Reading an antibody interface on a MoaD/ThiS family protein, one candidate at a time

The target is a MoaD/ThiS family protein from Hellea, possibly one domain of a longer chain: MITILFFGNLGDIFPTMEISLPPSVITIEDLTLWLSENMFISEKTLLKKGNRISINKNIITGNVSLKDGDEIAFMSPLSGG
The binder is an antibody Fv, with heavy and light chains each numbered sequentially from their own first residue: VH: QVQLKQSGAELVRPGASVKLSCKASGYTFTDYYMNWLKKRPGQGLEWIARIRPDSGRTYYNENFKDKATLTAEKSSSNVYMQLSSLTSEDSAVYFCARAMDLEDIIIDGLLTVWGTGTTVTVSS VL: DIVMTQSQKFMSTSGGDRVSITCKTSQNIVNLLAWFQQKPGQSPKLLIYSASNRYTGVSDRFTGSGSGTEFIFTISYAQSEDLADYFCHQFFQAPLTFGAGTKLELK

Co-folded model of the target and the binder:
Amino acid sequence: MITILFFGNLGDIFPTMEISLPPSVITIEDLTLWLSENMFISEKTLLKKGNRISINKNIITGNVSLKDGDEIAFMSPLSGG
Amino acid sequence: QVQLKQSGAELVRPGASVKLSCKASGYTFTDYYMNWLKKRPGQGLEWIARIRPDSGRTYYNENFKDKATLTAEKSSSNVYMQLSSLTSEDSAVYFCARAMDLEDIIIDGLLTVWGTGTTVTVSS
Amino acid sequence: DIVMTQSQKFMSTSGGDRVSITCKTSQNIVNLLAWFQQKPGQSPKLLIYSASNRYTGVSDRFTGSGSGTEFIFTISYAQSEDLADYFCHQFFQAPLTFGAGTKLELK
């Protein structure tokens, strides 16, 4: 079971999700593809330049491996009002 | 202005194949998935599949994976859907549709730009 | 697949009245539901997304509410231009699924 959080403009649209980690999802890039295919959360939007990803509250770069119990956050920059 | 222009009506024989087209204009073609949907009278819309034009990656409704094949042609901003082994159940109006873009967030499942539809009639 | 059920196939209005359409889902979809309007010979138009958010340019006469498995679409004063099919759809998980629609007709 992994937890997926959305912050910034992403958080205004998508709710927090808990999913069973599918066997095909080994890395963060696998997760973004899976979300696009299954949950209609565009991988292009998730991986957009300027967005940040954390795993267990640690900002990551590159295609990091996931494990059961991970908390993944997708964070868009907040636009000023 | 954003437009999806669909090919004209098709009258086809059972067992044949047909290829429907959807030409996009007024936006960056490769930034959005293109979806295909089926509408029969008295029934809800059925989502068939979608394609990412920049990579050609496709995602199919399991019920249509043996019926429909999507391709994209970036040079002409066209998406095509081929329907194979046609039966009377395939007689319908087919729409192409593009997702909503809300403040640089693309919501792939929310379809705001639609083609006018292509009627396919499979004769007995 | 998530089944979307609109129990009323037809609704009638005399004009100026309040019309409500219910959509039930076969499983919890949180708030990831949209409402569309379709007039004869036209493409569907998005009215409401995420259960309660009006799409750009949509009249405030159209509202949506609900979450989980039961959702309600309301027209606060029905006008002649509102005579159309209205259908719900979920964008929670693949495949996208749609209600069969409710046709709003003049009484």
Structures and binding effects alike are judged in silico, from a model's view of the interface, and nothing here has been measured.

How do heavy R52->Q and heavy D108->N, made together, look for binding? Unremarkable, with predicted binding unchanged, so the starting design remains the template. Heavy R52, in CDR-H2, forms a salt bridge with target E43, and Q52 finds no steady partner. Heavy D108, in CDR-H3, lies against target F40 and S42 with its negative charge near E43. N108 keeps that packing and adds hydrogen bonds to S36 and, backbone to backbone, to F40. Perhaps losing the salt bridge is offset by removing a like charge from E43's surroundings.

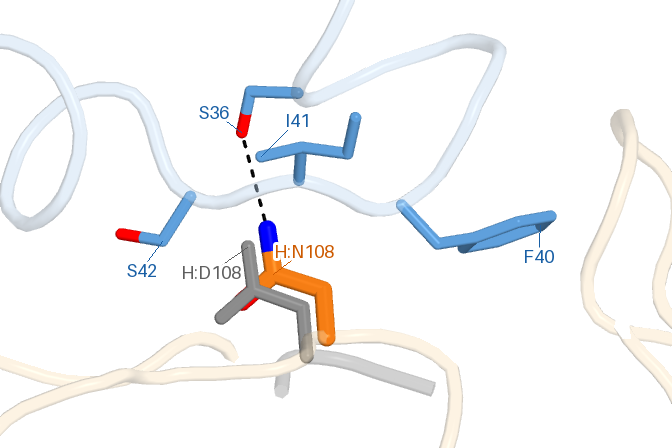
Heavy D108->N beside target S36, F40, I41 and S42, with the old side chain in gray, the new one in orange and target residues in blue. The close-ups each come from a single predicted structure, whose polar contacts are dashed; the discussion ignores those that don't recur across predictions.

Does pairing heavy R52->W with light F91->R favour binding or disfavour it? It favours it, by prediction, and this candidate becomes the template. Heavy W52 gives up the salt bridge with target E43 and packs on K44 instead. Light F91, in CDR-L3, only grazes target M39 and F40, while the side chain of R91 hydrogen-bonds to the backbone of I13. Heavy I106 loses its packing on S42. A likely reason for the gain is that the long, polar arginine finds a partner where phenylalanine had little to hold, though the two substitutions are not separated.

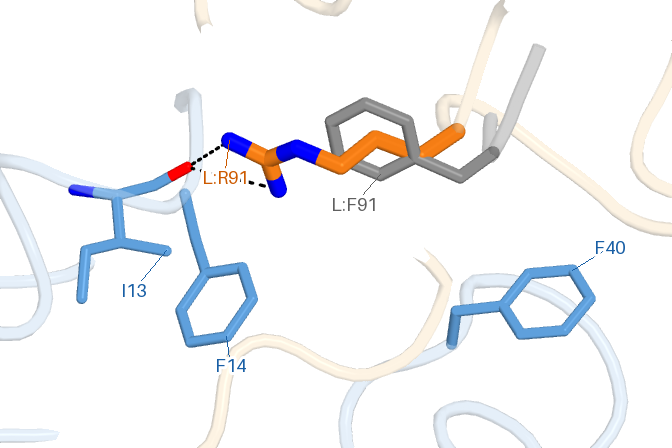
Light F91->R beside target I13, F14 and F40.

Should heavy I107->R and light F92->Y be avoided? Yes, as a pair: predicted binding drops sharply, and the template stays. In the template, heavy I107, in CDR-H3, packs on target I13, and light F92, in CDR-L3, lightly touches N38 and M39. The model cannot place this candidate reliably, so there are no new contacts to compare. Putting a charged arginine where a greasy side chain met isoleucine is a plausible cause, but the tyrosine cannot be cleared.

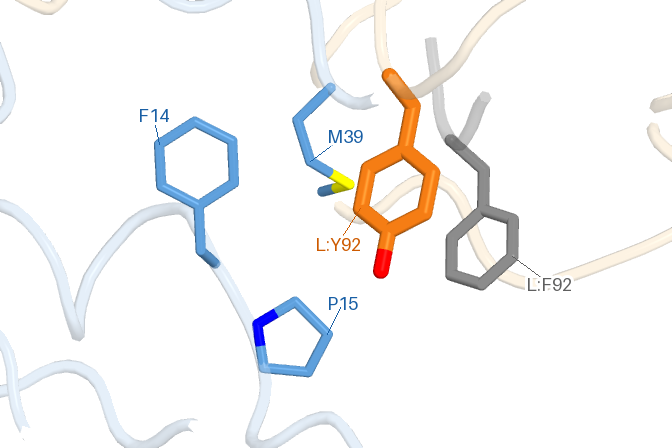
Light F92->Y beside target F14, P15 and M39.

How does a candidate with heavy R50->F, D104->Y, I107->P and D108->G look for binding? Poor; predicted binding deteriorates badly, and the template is kept. The side chain of heavy R50, in CDR-H2, hydrogen-bonds to the backbone of target S36 and packs on F40. In CDR-H3, D104 offers a backbone hydrogen bond to K48, I107 packs on I13, and D108 packs on F40 and hydrogen-bonds to S42. No trustworthy pose shows what replaces these. Glycine has no side chain with which to hold S42, which may contribute, but four changes at once leave the blame shared.

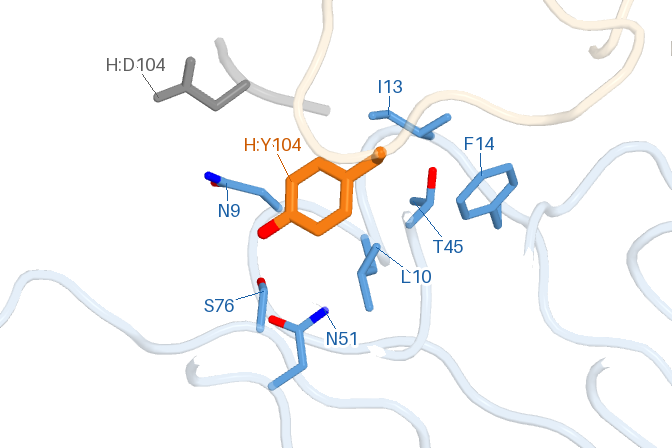
Heavy D104->Y, laid onto the earlier design's pose, near target N9, L10, I13, F14, T45, N51 and S76.

Does the combination of heavy R57->E, I105->A, I107->L and D108->G favour binding or disfavour it? It strongly disfavours it, the model predicts, and the template does not change. Heavy R57, in CDR-H2, lightly touches target L33 and E37. Heavy I105 packs on N9 and I13, I107 on I13, and D108 holds F40 and S42. Again the new arrangement is too uncertain to read. Alanine is smaller than isoleucine and would cover less of the greasy I13, one possible reason among several.

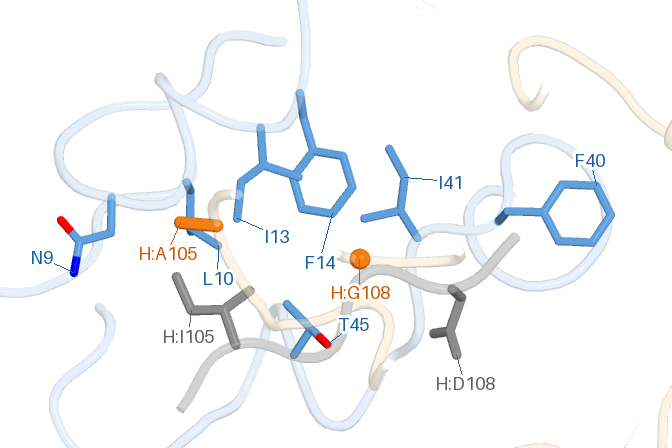
Heavy I105->A and D108->G, laid onto the earlier design's pose, near target N9, L10, I13, F14, F40, I41 and T45.

Should heavy D104->Y, I105->Q and D108->E, together with light R91->S, be avoided? Yes, predicted binding drops, though less steeply than in the previous candidate, and the template stands. Most contacts survive. Heavy Y104 keeps the backbone hydrogen bond to target K48, Q105 still packs on N9 and I13 and gains a hydrogen bond to the backbone of N9, and E108 still reaches F40 and S42. The clear loss is on the light chain, where S91 no longer hydrogen-bonds to the backbone of I13. Serine is probably too short to replace arginine there, but the other changes may matter too.

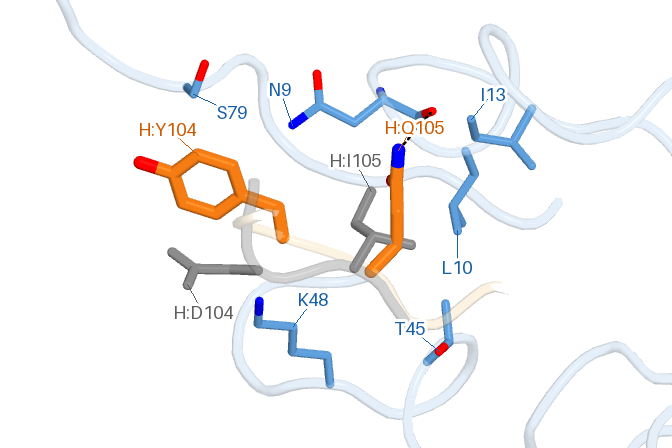
Heavy I105->Q and D104->Y near target N9, L10, I13, T45, K48 and S79.

How do heavy D104->G and light A94->S look for binding? Unremarkable, with predicted binding about level, so neither is carried forward. Heavy G104 only brushes target K48, without the backbone hydrogen bond D104 made. Light S94, in CDR-L3, keeps A94's backbone pairing with N38 and its packing on N38 and F40, while neighbouring F92 now packs on M39. Serine is nearly as small as alanine, which may be why it fits the same space.

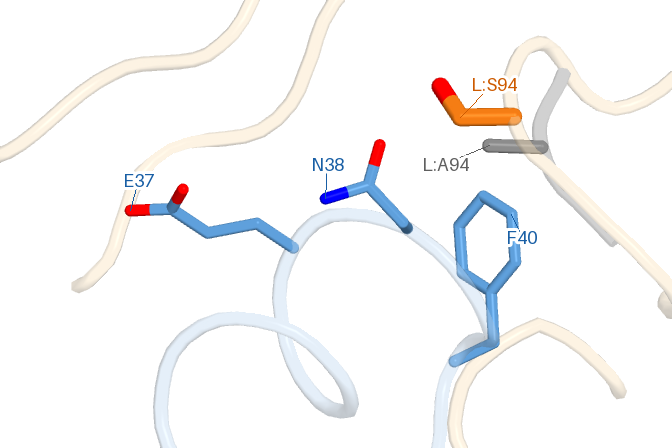
Light A94->S beside target E37, N38 and F40.

Does the set of heavy R50->N, Y59->E and D108->G with light A94->V favour binding or disfavour it? It disfavours it heavily, by prediction, and the template holds. Before the change, heavy R50 bonds to the backbone of target S36, Y59, in CDR-H2, packs on E37, D108 holds F40 and S42, and light A94 pairs with N38. None of the replacements can be placed with confidence. Glutamate at heavy 59 would bring a negative charge towards the negative E37, a reasonable suspect that this mixed candidate cannot prove.

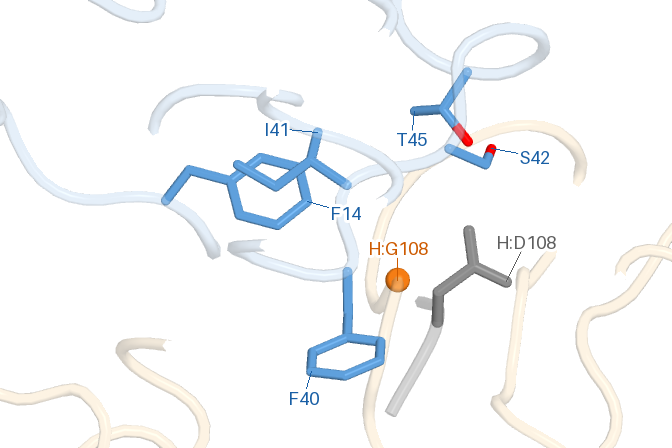
Heavy D108->G near target F14, F40, I41, S42 and T45.

Should heavy Y33->W, W52->Y, S55->D and E103->R be avoided? No, together they boost predicted binding, and this candidate is the new template. Not every contact improves: W33, in CDR-H1, loses Y33's hydrogen bond to target S36, Y52 touches K44 more lightly than W52 did, and D55 meets nothing steadily. In CDR-H3, however, E103 merely neared K48, whereas R103 forms a salt bridge with D12. Heavy R57, itself unchanged, also gains a salt bridge with E43. These pairings of opposite charge probably underlie the gain, though no substitution is tested alone.

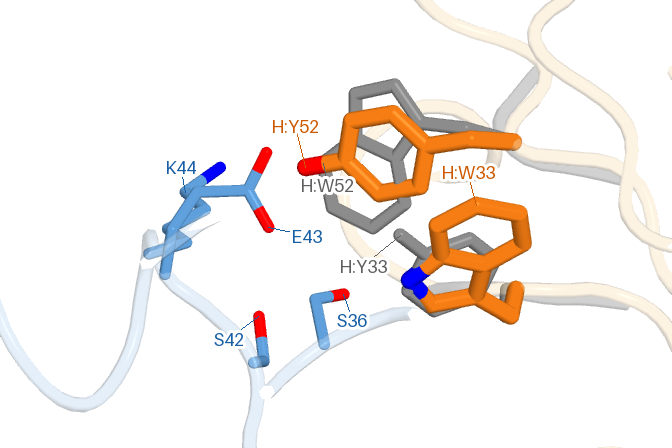
Heavy Y33->W and W52->Y beside target S36, S42, E43 and K44.

How do light Q93->M and light A94->S look for binding? Promising: predicted binding improves, and both enter the template. Light Q93, in CDR-L3, has only slight contact with target N38, M39 and F40, while M93 packs firmly on N38 and M39. S94 holds N38 and F40 just as A94 did. Light F92 now packs on M39 and heavy Y52 hydrogen-bonds to K44, while heavy I106 loses its backbone bond to T45. Methionine's greasy side chain suits M39 better than polar glutamine, a likely reason, since A94->S came with no change when paired with heavy D104->G.

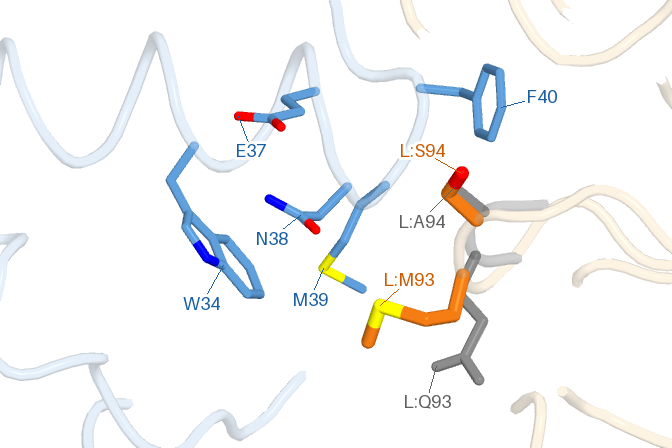
Light A94->S and Q93->M near target W34, E37, N38, M39 and F40.

Does joining heavy Y59->F, I105->T and I106->N to light S94->M favour binding or disfavour it? It disfavours it strongly, according to the model, and the template remains. Heavy F59 still packs on target E37, N106 touches T45 as lightly as I106 did, and light M94 even extends its packing to E37. Heavy T105, though, keeps I13 but loses N9, L10 and F14. Heavy W47, in the framework, also comes away from F40, and D104 drops its bond to K48. Threonine is smaller and more polar than isoleucine, so poorer greasy cover at heavy 105 may be part of the cause.

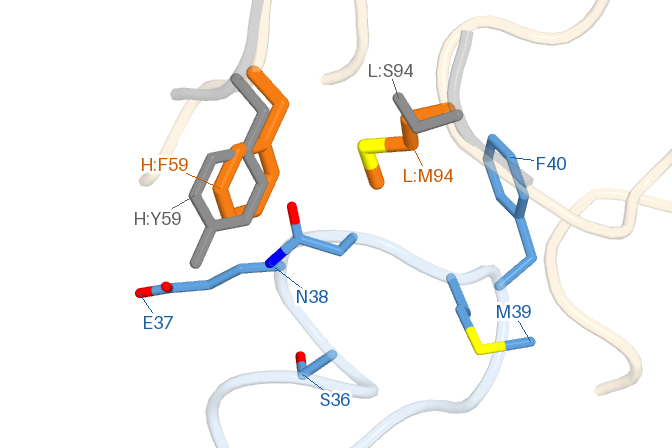
Light S94->M and heavy Y59->F near target S36, E37, N38, M39 and F40.

Should heavy I107->S and light L32->F be avoided? Yes, in combination: predicted binding falls a long way, and the template is unchanged. Light F32, in CDR-L1, keeps L32's packing on target P15 and adds M17. Heavy S107 has only loose contact with I13, F14 and F40, where I107 packed on I13. Heavy I106 and D108 gain backbone hydrogen bonds, but those from Y52 to K44 and D104 to K48 disappear. Small, polar serine is a poor match for isoleucine, which probably hurts, although the light-chain change is not ruled out.

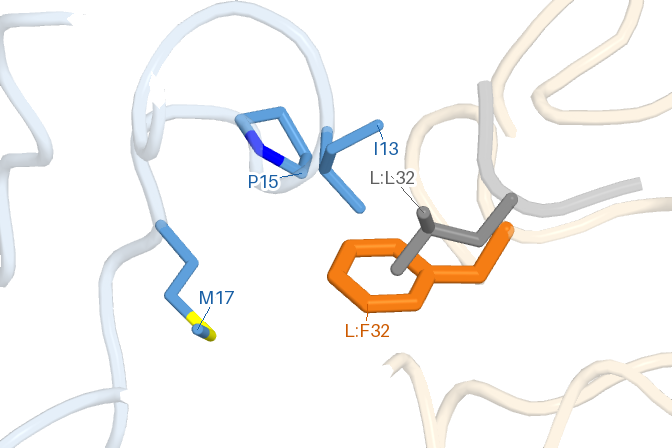
Light L32->F beside target I13, P15 and M17.

How do heavy R50->Y and heavy R103->Y look for binding? Poor; predicted binding deteriorates greatly, and neither is kept. Heavy Y50 preserves both the hydrogen bond to the backbone of target S36 and the packing on F40. Heavy Y103 packs on N9 and D12 but cannot make R103's salt bridge with D12, and Y52 loses its bond to K44. The missing positive charge at 103 is the likelier reason, yet these contacts hardly account for so large a fall.

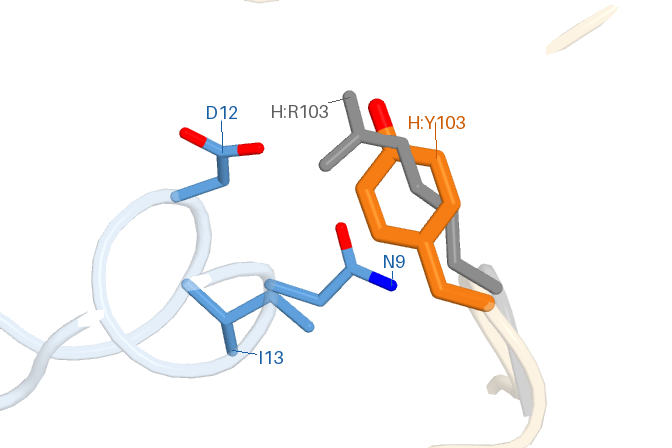
Heavy R103->Y beside target N9, D12 and I13.

Does the pair heavy L102->V and I105->V favour binding or disfavour it? Neither, it seems; predicted binding is much the same and the template stays. Heavy V102, in CDR-H3, still packs on target I13, and V105 still covers N9, L10, I13 and F14 while adding T45. Heavy R103 gains a backbone hydrogen bond to N9 as D104 loses its own to K48. Valine is a little smaller but just as greasy, which may explain the tolerance.

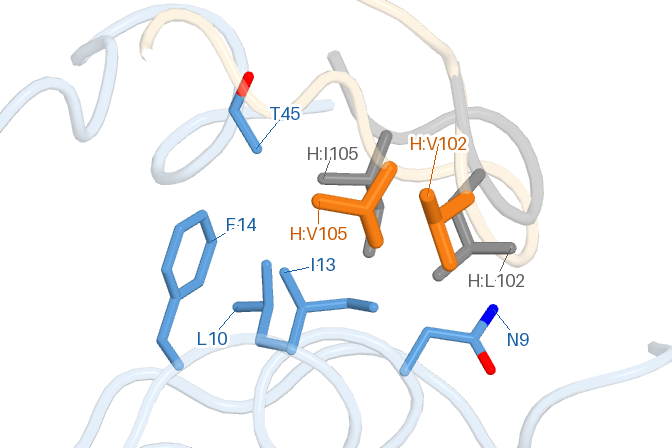
Heavy I105->V and L102->V near target N9, L10, I13, F14 and T45.

Should heavy R103->V, I106->L and D108->Y, with light F92->N, be avoided? Yes, as a group: predicted binding drops steeply, and the template survives. It has heavy R103 bridged to target D12, I106 lightly touching T45, D108 packed on F40, and light F92 packed on M39. The candidate's own contacts are too uncertain to describe. Valine has no charge to offer D12, a probable loss, but the separate effects cannot be untangled.

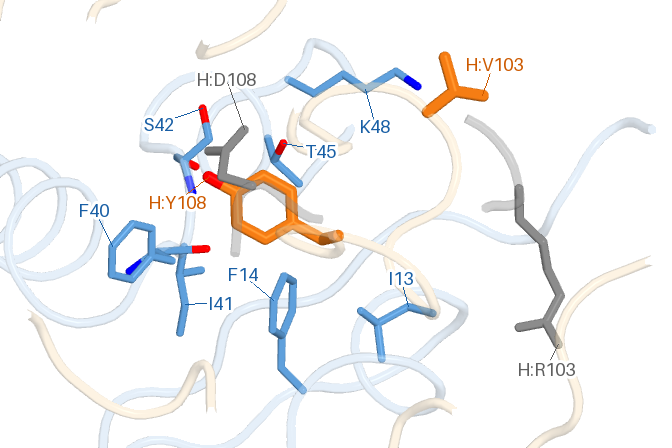
Heavy D108->Y and R103->V, laid onto the earlier design's pose, near target I13, F14, F40, I41, S42, T45 and K48.

How do heavy D104->G and light V30->K look for binding? Unremarkable, with predicted binding unchanged, and the template is not replaced. Heavy G104 keeps the backbone hydrogen bond to target K48. Light K30, in CDR-L1, still packs on P15 and adds a hydrogen bond to the backbone of T16. Against that, heavy Y52 loses K44 and I105 loses F14, so gains and losses may simply cancel.

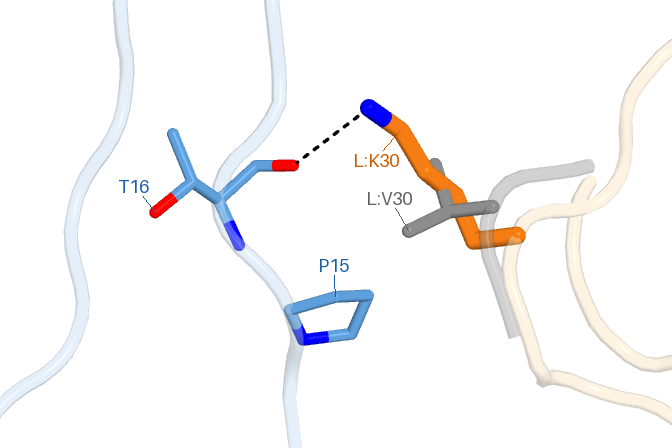
Light V30->K beside target P15 and T16.

The best design overall is therefore the template that gained light M93 and S94. It also carries heavy W33, Y52, D55 and R103 and light R91, and is predicted to bind far better than the starting design, with moderate confidence in its interface: VH: QVQLKQSGAELVRPGASVKLSCKASGYTFTDYWMNWLKKRPGQGLEWIARIYPDDGRTYYNENFKDKATLTAEKSSSNVYMQLSSLTSEDSAVYFCARAMDLRDIIIDGLLTVWGTGTTVTVSS VL: DIVMTQSQKFMSTSGGDRVSITCKTSQNIVNLLAWFQQKPGQSPKLLIYSASNRYTGVSDRFTGSGSGTEFIFTISYAQSEDLADYFCHQRFMSPLTFGAGTKLELK

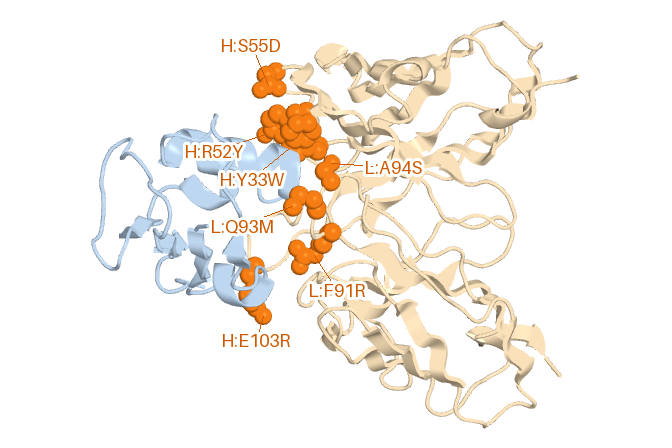
The whole final complex, with the target in pale blue, the binder in pale orange and the side chains that differ from the start as orange spheres.

What does this target want from a binder? The predictions favor a greasy heavy CDR-H3 against I13 and its neighbours. Position 105 accepts isoleucine or valine, while alanine, threonine and glutamine appear only in losing candidates. Position 102 accepts leucine or valine. At 107, isoleucine is the safe choice, since arginine, proline, leucine and serine all sit in candidates that fall far, though never alone.

Charge should be matched around that core. Heavy R103 suits D12 and R57 suits E43, and candidates that remove or reverse those charges do badly. Heavy R50 is best kept, although tyrosine there preserves its contacts and the reason for the loss stays open. At heavy 108, aspartate is the safest choice near F40 and S42. Asparagine is neutral in its one test, while glycine, glutamate and tyrosine occur only in losing groups. Heavy 104 works mainly through its backbone and tolerates glycine, and heavy 52 tolerates several side chains.

On the light chain, the predictions favor arginine at 91 for the backbone of I13, phenylalanine at 92 and methionine at 93 for M39, and a small alanine or serine at 94 beside N38 and F40. Position 30 takes valine or lysine against P15. The things to avoid are charged or polar side chains facing I13, negative charge near E37 and E43, and bulk at light 94, with the caution that most of these warnings come from substitutions tested together.